# Nanobody design against a Nitrospina HPt domain-containing protein

Target, an HPt domain-containing protein from Nitrospina (possibly a single domain of it): MNQPNPSPEKIPVLIPKELSPLIPGYLDDRRQDVERMRAFLEQNDFATLKNLAHMIKGSGASYGFEELSYLGEVLETAADNEPEKIKPTLERMVRYLDNVEIEYV

Starting nanobody (VHH): QVQLVESGGGLVQAGGSLRLSCAASGSILRPLQPGWYRQAPGKQRELVATILGADFTYYADSVKGRFTISRDNAKNTVYLQMNSLKPEDTAVYYCRHPLLLEDGSYLYWGQGTQVTVSS

The two are predicted to dock like this:
């Protein structure tokens, strides 16, 4: 069924069943990371923000959250070159975290 | 706008093979966890195979060892190679792409392609 793209909807993410005990904590940690990065941005502490973004980039895909790895890479690059992209990218990360719907397989 | 174009279905004798393709078009995209589902008459749609992450794939038990999912990112195309087909594999096969755009997240389904396996 090729449907037009309607209003935003949940993002299904398929995750191996054996990872299920780890996923709620992993996602909670990423929400805290967004808040930490907002604080670093207000302080102009781009070095610390970059390091945290690098860690998010390195871990997301391993849990099935490839979008988190992508957004981590965007934040890591933005910390060096394009700080104006940091806030919108953090907002995308929150929207992703709020809209994932996990299915264990 | 994104469009998923499915092909490769048809009628085949038991023991035969088919290769399904699903090409995504549009100005995207990072396809996330592309996969294939199927729906036989009178049954619920079921997950057949999906790419879960970088090197991780899932197959339903009923198709393990017979079906292989793969993708060609340069062509935005995902494939399902179906070998040793059985009449029980008869169904409409749908590709699914959870796609993420800069302004939101979207779930896209193909229109489906019929696979009929005769005895």
């Amino acid at each position: 069924m090729n449907q037009p793209n309607p209003s935003p909807e949940k993002i299904p993410v398929l995750i191996p069943k054996e990872l299920s005990p780890l996923i709620p904590g992993y996602l909670d940690d990423r929400r805290q990371d967004v808040e930490r990065m907002r604080a670093f941005l207000e302080q102009n502490d781009f070095a610390t923000l970059k390091n945290l973004a690098h860690m998010i980039k390195g871990s997301g895909a391993s849990y099935g959250f490839e979008e988190l790895s992508y957004l981590g890479e965007v934040l890591e690059t933005a910390a060096d070159n394009e700080p104006e992209k940091i806030k919108p990218t953090l907002e995308r990360m929150v929207r992703y975290l709020d809209n994932v719907e996990i299915e264990y397989v | 706008q994104v469009q998923l174009v499915e092909s490769g279905g048809g009628l085949v004798q038991a023991g035969g093979s088919l290769r399904l393709s699903c090409a995504a078009s549009g100005s995207i995209l990072r396809p996330l966890q592309p996969g294939w589902y199927r729906q036989a008459p009178g049954k619920q749609r079921e997950l057949v195979a999906t790419i879960l992450g970088a090197d991780f794939t899932y197959y339903a038990d009923s198709v393990k060892g017979r079906f292989t999912i793969s993708r060609d990112n340069a062509k935005n195309t995902v494939y399902l190679q179906m070998n040793s087909l059985k009449p029980e594999d008869t169904a409409v096969y749908y590709c699914r792409h959870p796609l993420l755009l800069e302004d939101g997240s979207y779930l896209y389904w193909g229109q489906g392609t019929q696979v009929t396996v005769s005895s």

The site spans target strands and helices. On the strands, binder Q33 in CDR1 lies against target V13 and L14 and hydrogen bonds to the L14 backbone. Binder T50, L52, F56 and Y58 in CDR2 together cover target L14, P16 and V105. On the helices, binder R30 meets target E67 and Y70, while binder L100 in CDR3 spans both regions by contacting target I11, E67 and Y96.

Residues are numbered sequentially along each chain, not by an antibody scheme. Each trial modifies the working design, meaning the best one so far. Every binding outcome comes from scoring the interface of a predicted structure; nothing is measured.

## Trial 1: G53S

With G53S in place, the target is predicted to be engaged about as well as by the starting design. Binder G53 in CDR2 only grazes target E66, and serine finds no lasting partner for its hydroxyl. Elsewhere, binder R96 gains a salt bridge to target E103, while binder L100 leaves target Y96. The change is not kept.

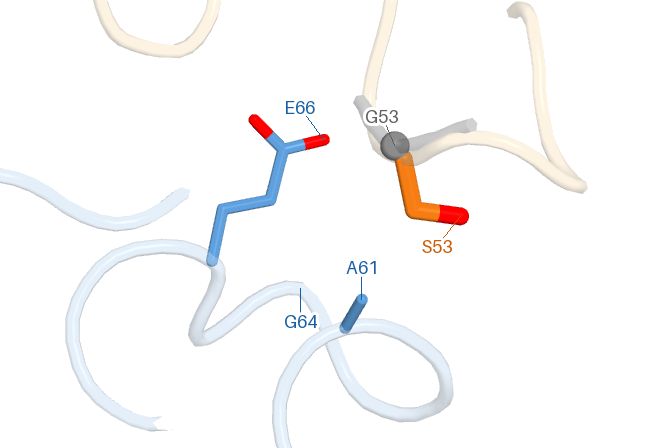
G53S near target A61, G64 and E66, with the old side chain in gray, the new one in orange and target residues in blue. Throughout, dashed lines are the polar contacts of just the one model drawn; the text goes by what most predictions agree on, which may be fewer bonds.

## Trial 2: R30L

As for R30L, modelled binding is much like that of the working design. Binder R30 forms a salt bridge with target E67 and rests on Y70, but also sits near the like charge of target R92. Leucine keeps only the Y70 contact, so losing an attraction and a repulsion together may roughly balance out. The pose also shifts, and binder Y106 takes up a hydrogen bond to target E67. Arginine stays.

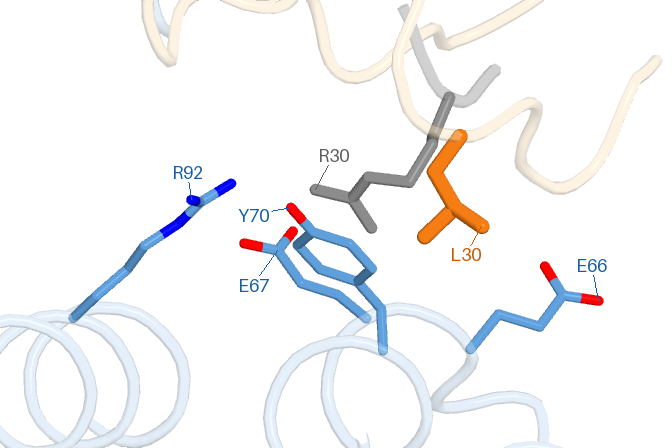
R30L with target E66, E67, Y70 and R92.

## Trial 3: F56W

Scoring F56W suggests essentially unchanged binding. Binder F56 in CDR2 lies against target P16, and the larger tryptophan keeps that contact while reaching target L19. Aromatic faces suit proline rings, and either side chain seems adequate here. The working design keeps F56.

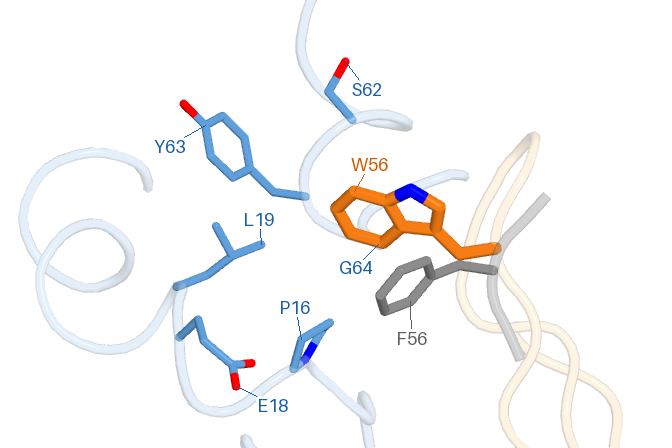
F56W with target P16, E18, L19, S62, Y63 and G64.

## Trial 4: Y106W

With Y106W in place, predicted binding is about level with the working design. Binder Y106 in CDR3 only brushes target N5 and P6, whereas tryptophan settles against target I11, E67 and Y96 in a shifted pose. Meanwhile, binder L100 loses target Y96 and binder S105 loses target I11. The new ring may simply take over surface that its neighbors already cover. It is not carried forward.

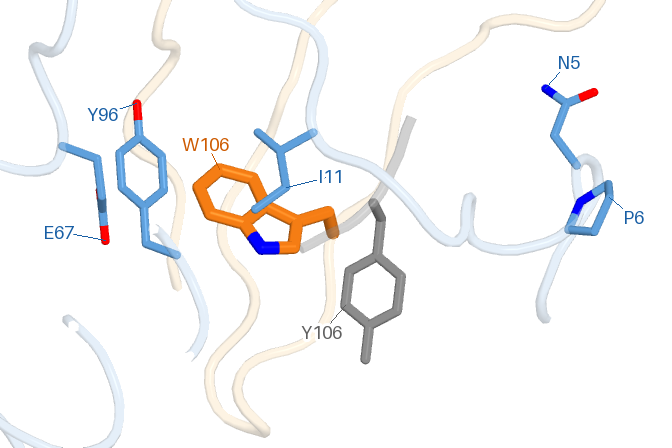
Y106W with target N5, P6, I11, E67 and Y96.

## Trial 5: Y106H

In the case of Y106H, the nanobody is predicted to bind far more tightly. Histidine gives up tyrosine's faint touch on target N5 and P6 and holds no stable contact of its own, but the pose shifts. Binder L29 and L100 now lie against target Y70, and binder L32 against target E66, while L100 leaves target Y96. Binder R30 loses its salt bridge to target E67 and escapes the like charge of target R92.

The benefit therefore seems indirect, perhaps because the smaller ring lets CDR1 and CDR3 sit differently on the helical surface. Y106H enters the working design.

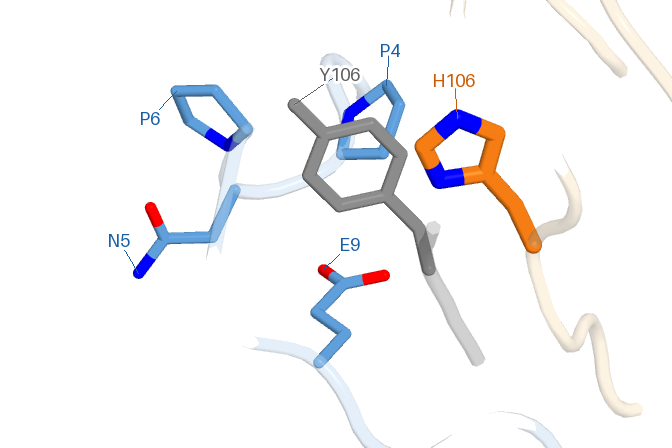
Y106H with target P4, N5, P6 and E9.

## Trial 6: R96H

Scoring R96H suggests far poorer binding. Binder R96 in CDR3 rests against target P12, and with histidine the complex cannot be placed reliably. The shorter side chain may lack the reach for this strand or support the loop less well, but there are no dependable new contacts to inspect. The binder keeps R96.

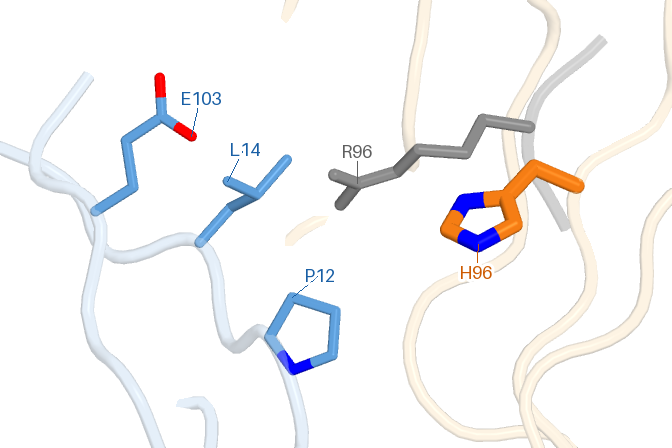
R96H with target P12, L14 and E103.

## Trial 7: E102D

With E102D in place, the target is expected to be held about as well as before. Binder E102 in CDR3 hydrogen bonds to target R92 through its backbone, and aspartate does the same. A main-chain bond plausibly depends little on side-chain length. The working design is unchanged.

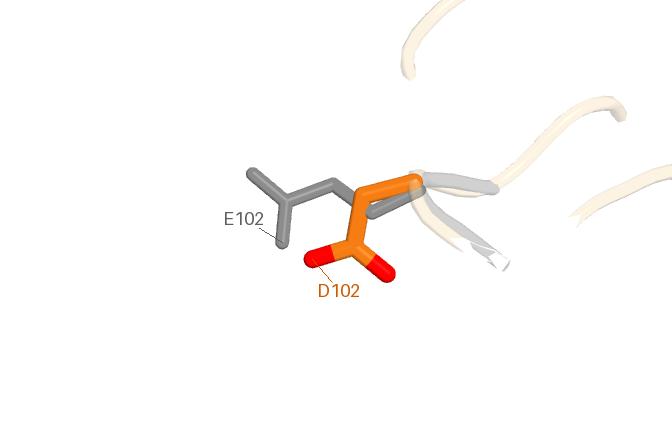
E102D, with no target residue near enough to be drawn.

## Trial 8: R30F+H106I

For R30F+H106I, the prediction is much looser binding. In the working design, binder R30 lies on target Y70 and forms a salt bridge with target E73, while binder H106 has no regular partner. The variant yields no trustworthy pose. Phenylalanine removes a charge, and branched isoleucine could reshape CDR3, but their effects cannot be separated. Both changes are dropped.

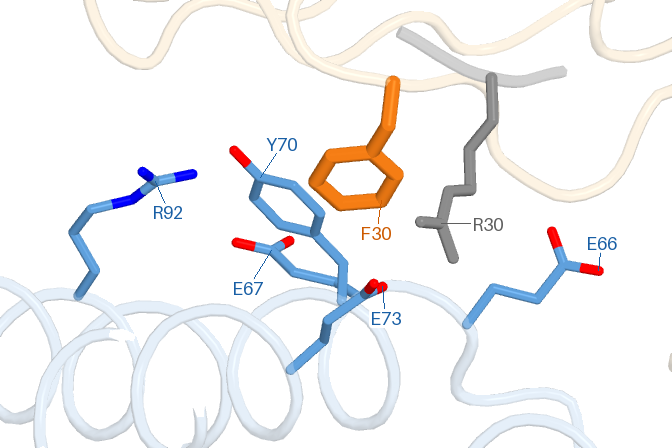
R30F with target E66, E67, Y70, E73 and R92.

## Trial 9: G104P

Scoring G104P points to much weaker binding. Binder G104 in CDR3 only skims target E67 and R92, and the proline variant has no dependable docked arrangement. Proline restricts the backbone and removes an amide hydrogen, so the loop may need a shape that glycine allows. Glycine stays.

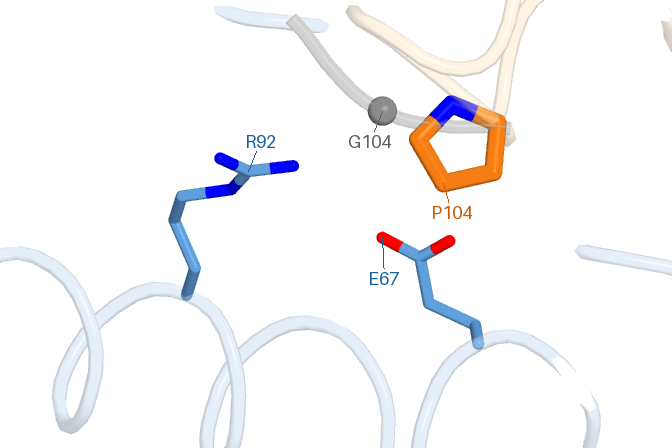
G104P with target E67 and R92.

## Trial 10: Y58N

With Y58N in place, predicted engagement is far worse than for the working design. Binder Y58 in CDR2 lies against target V105, whereas asparagine leaves the binding pose uncertain. A short polar amide is probably a poor substitute for a broad ring covering valine. Tyrosine is retained.

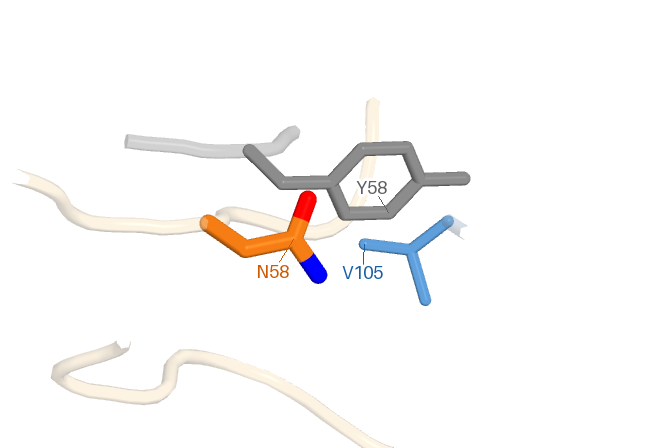
Y58N with target V105.

## Trial 11: R30K

As for R30K, computed binding is about the same as the working design's. Arginine contacts target Y70 and E73, while lysine, in a shifted pose, forms a salt bridge with target E66 instead. This acidic stretch appears to offer a flexible positive side chain alternative partners of similar value. R30 remains in the binder.

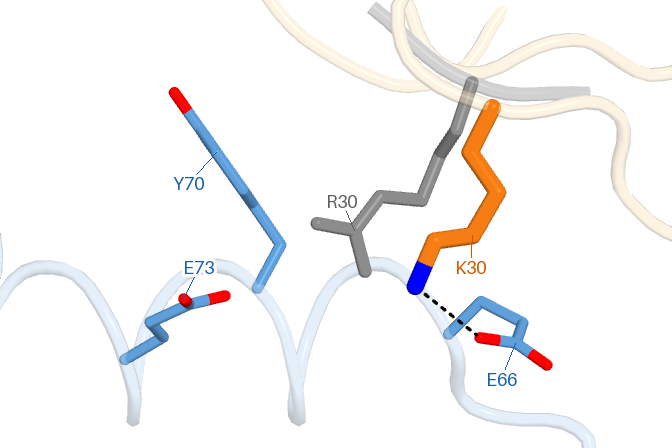
R30K with target E66, Y70 and E73.

## Trial 12: T50F+P98L

Scoring T50F+P98L suggests better binding. In CDR2, binder T50 contacts target L14, and phenylalanine extends this to target V105. In CDR3, binder P98 has no persistent contact in the working design, while leucine lightly touches target I11, P12 and V13.

The neighbors rearrange too. Binder framework residue L47 takes over target L14 and V105 from binder L52, the backbone of binder G53 hydrogen bonds to target E66, and binder S105 leaves target I11. Fuller nonpolar coverage of the strands is a plausible reason for the gain, though neither change can be credited alone. Both join the working design.

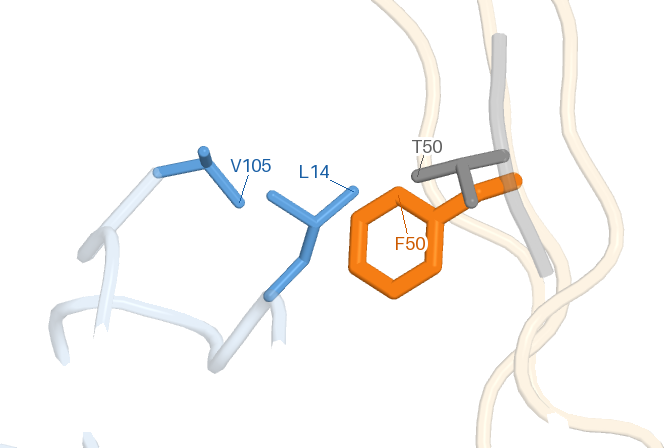
T50F with target L14 and V105.

## Trial 13: Y58H+L100F

With Y58H+L100F in place, the target is predicted to be engaged less well. Binder H58 still meets target V105, and binder F100 keeps leucine's contacts with target E67 and Y70 while adding R92. Binder L47, however, loses target L14. Histidine may cover the valine less effectively, or phenylalanine may fit the helical surface awkwardly; the pair does not reveal which. Neither is kept.

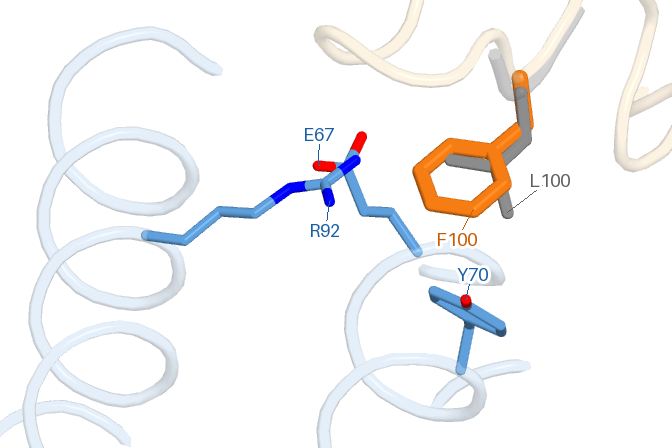
L100F with target E67, Y70 and R92.

## Trial 14: L99A

In the case of L99A, modelled binding is far looser. Neither leucine nor alanine at this CDR3 position keeps a contact with the target, and binder L98 even gains packing against target I11 and P12. The contacts do not explain the loss, although leucine might brace the loop internally. The working design keeps L99.

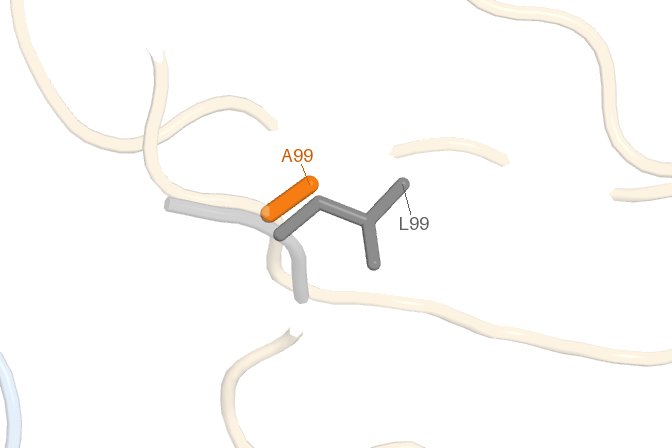
L99A, with no target residue within drawing range.

## Trial 15: L32N

Scoring L32N suggests improved binding. Binder L32 in CDR1 rests against target E66. Asparagine preserves that contact and adds a hydrogen bond to the backbone of target G64, in a loop. Binder R30 gains a salt bridge to target E66 and binder L98 settles onto target I11 and P12, while binder G53 loses its bond to E66.

A small amide probably suits this spot, beside an acid and an accessible backbone, better than a hydrocarbon does. L32N is carried forward.

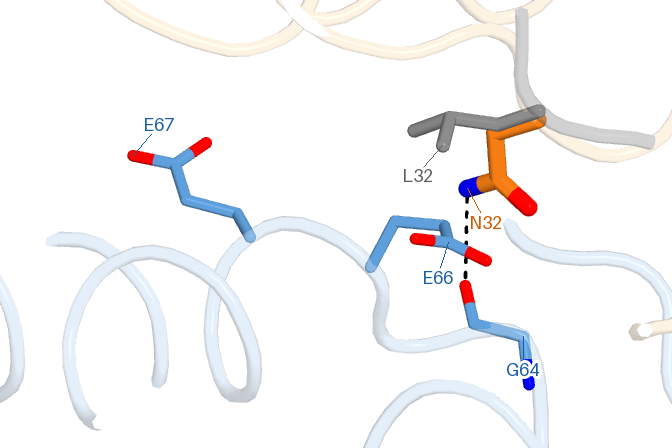
L32N with target G64, E66 and E67.

## Trial 16: R30S+Q33L

With R30S+Q33L in place, predicted binding falls far below the working design's. Binder R30 pairs with target E66 and E73 and lies on Y70, whereas serine scarcely reaches E66. Leucine at binder position 33 keeps target V13 but loses glutamine's packing on target L14 and the hydrogen bond to its backbone.

Other strand contacts go as well, including the bond from binder R96 to the backbone of target P12. Both changes remove polar interactions, so either or both could be responsible. The pair is discarded.

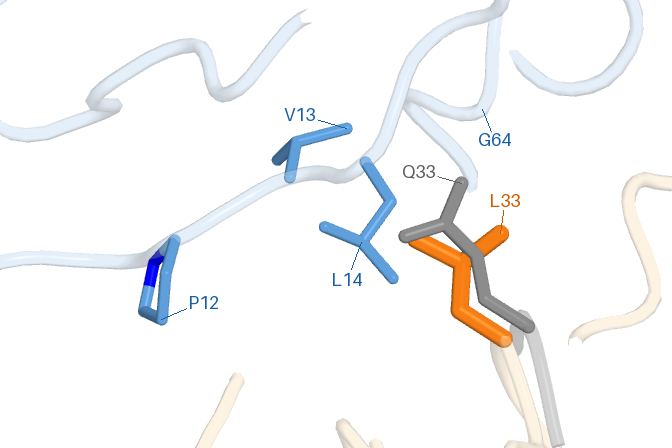
Q33L with target P12, V13, L14 and G64.

## Trial 17: Y108T

For Y108T, the nanobody is expected to bind much more loosely. Neither residue at this CDR3 position is in sustained contact with the target. Even so, binder R30 loses its salt bridges to target E66 and E73, and binder N32 loses its bond to target G64. The tyrosine may help organize the binding loops from within the nanobody. It stays.

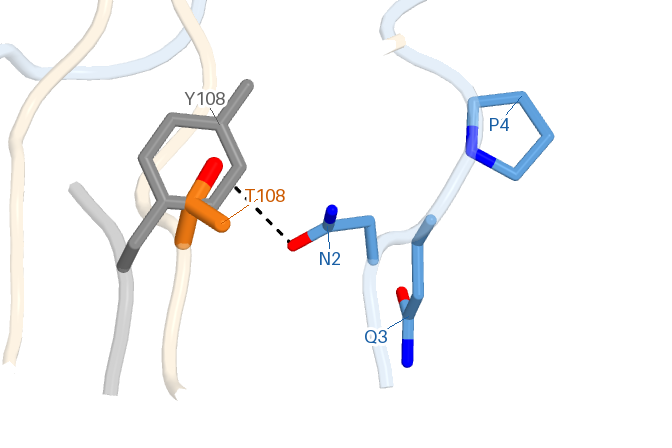
Y108T with target N2, Q3 and P4.

## Trial 18: E102D

Scoring E102D on the current working design suggests little difference in binding. As in trial 7, either acid at this binder position hydrogen bonds to target R92 through its backbone, which again suggests that side-chain length matters little. Glutamate is retained.

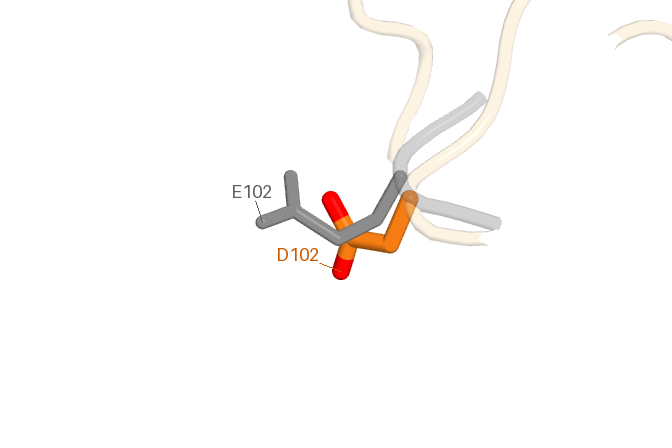
E102D, with no target residue close enough to appear.

## The resulting design

The best design overall carries L32N+T50F+P98L+Y106H. It is predicted to bind far better than the start, and its interface is modelled with confidence.

Final sequence: QVQLVESGGGLVQAGGSLRLSCAASGSILRPNQPGWYRQAPGKQRELVAFILGADFTYYADSVKGRFTISRDNAKNTVYLQMNSLKPEDTAVYYCRHLLLLEDGSHLYWGQGTQVTVSS

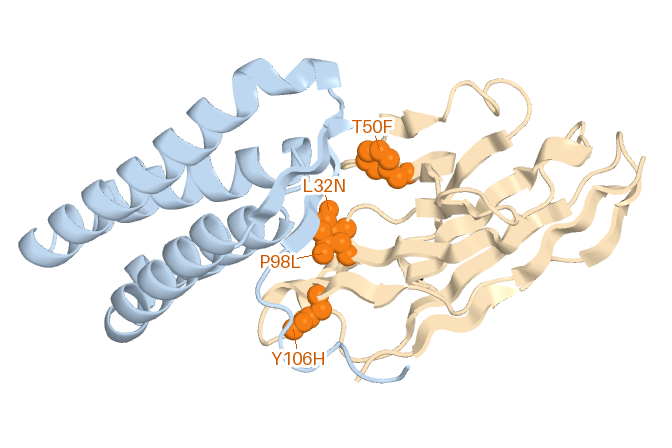
The whole final complex, with the target in pale blue, the binder in pale orange and side chains that differ from the start as orange spheres.

## What this target wants from a binder

On the target's strands, the predictions favor nonpolar coverage together with hydrogen bonds to the backbone. Binder L47, F50 and Y58 gather around target V105, with F50 also covering L14. Binder L52 and F56 meet target P16, where tryptophan serves about as well as phenylalanine, and binder L98 lies along target I11, P12 and V13. The long polar side chains of binder Q33 and R96 reach the backbones of target L14 and P12, respectively.

On the helical side, the predictions favor mixed chemistry. Binder L29 and L100 supply aliphatic packing against target Y70, and a small amide at binder position 32 bonds to the nearby target G64. Binder R30 pairs with target E66 and E73, although lysine and leucine each do about as well in earlier designs, so its charge is not shown to be essential.

Within CDR3, the predictions favor histidine over tyrosine or tryptophan at 106, along with keeping L99, G104 and Y108, even though these residues make little direct contact. They argue against trimming binder L99 or Y108, placing proline at 104, or shortening R96 to histidine or Y58 to asparagine. R30F+H106I, Y58H+L100F and R30S+Q33L are disfavored as pairs. A larger ring that reaches more of the target is not, by itself, enough to improve predicted binding.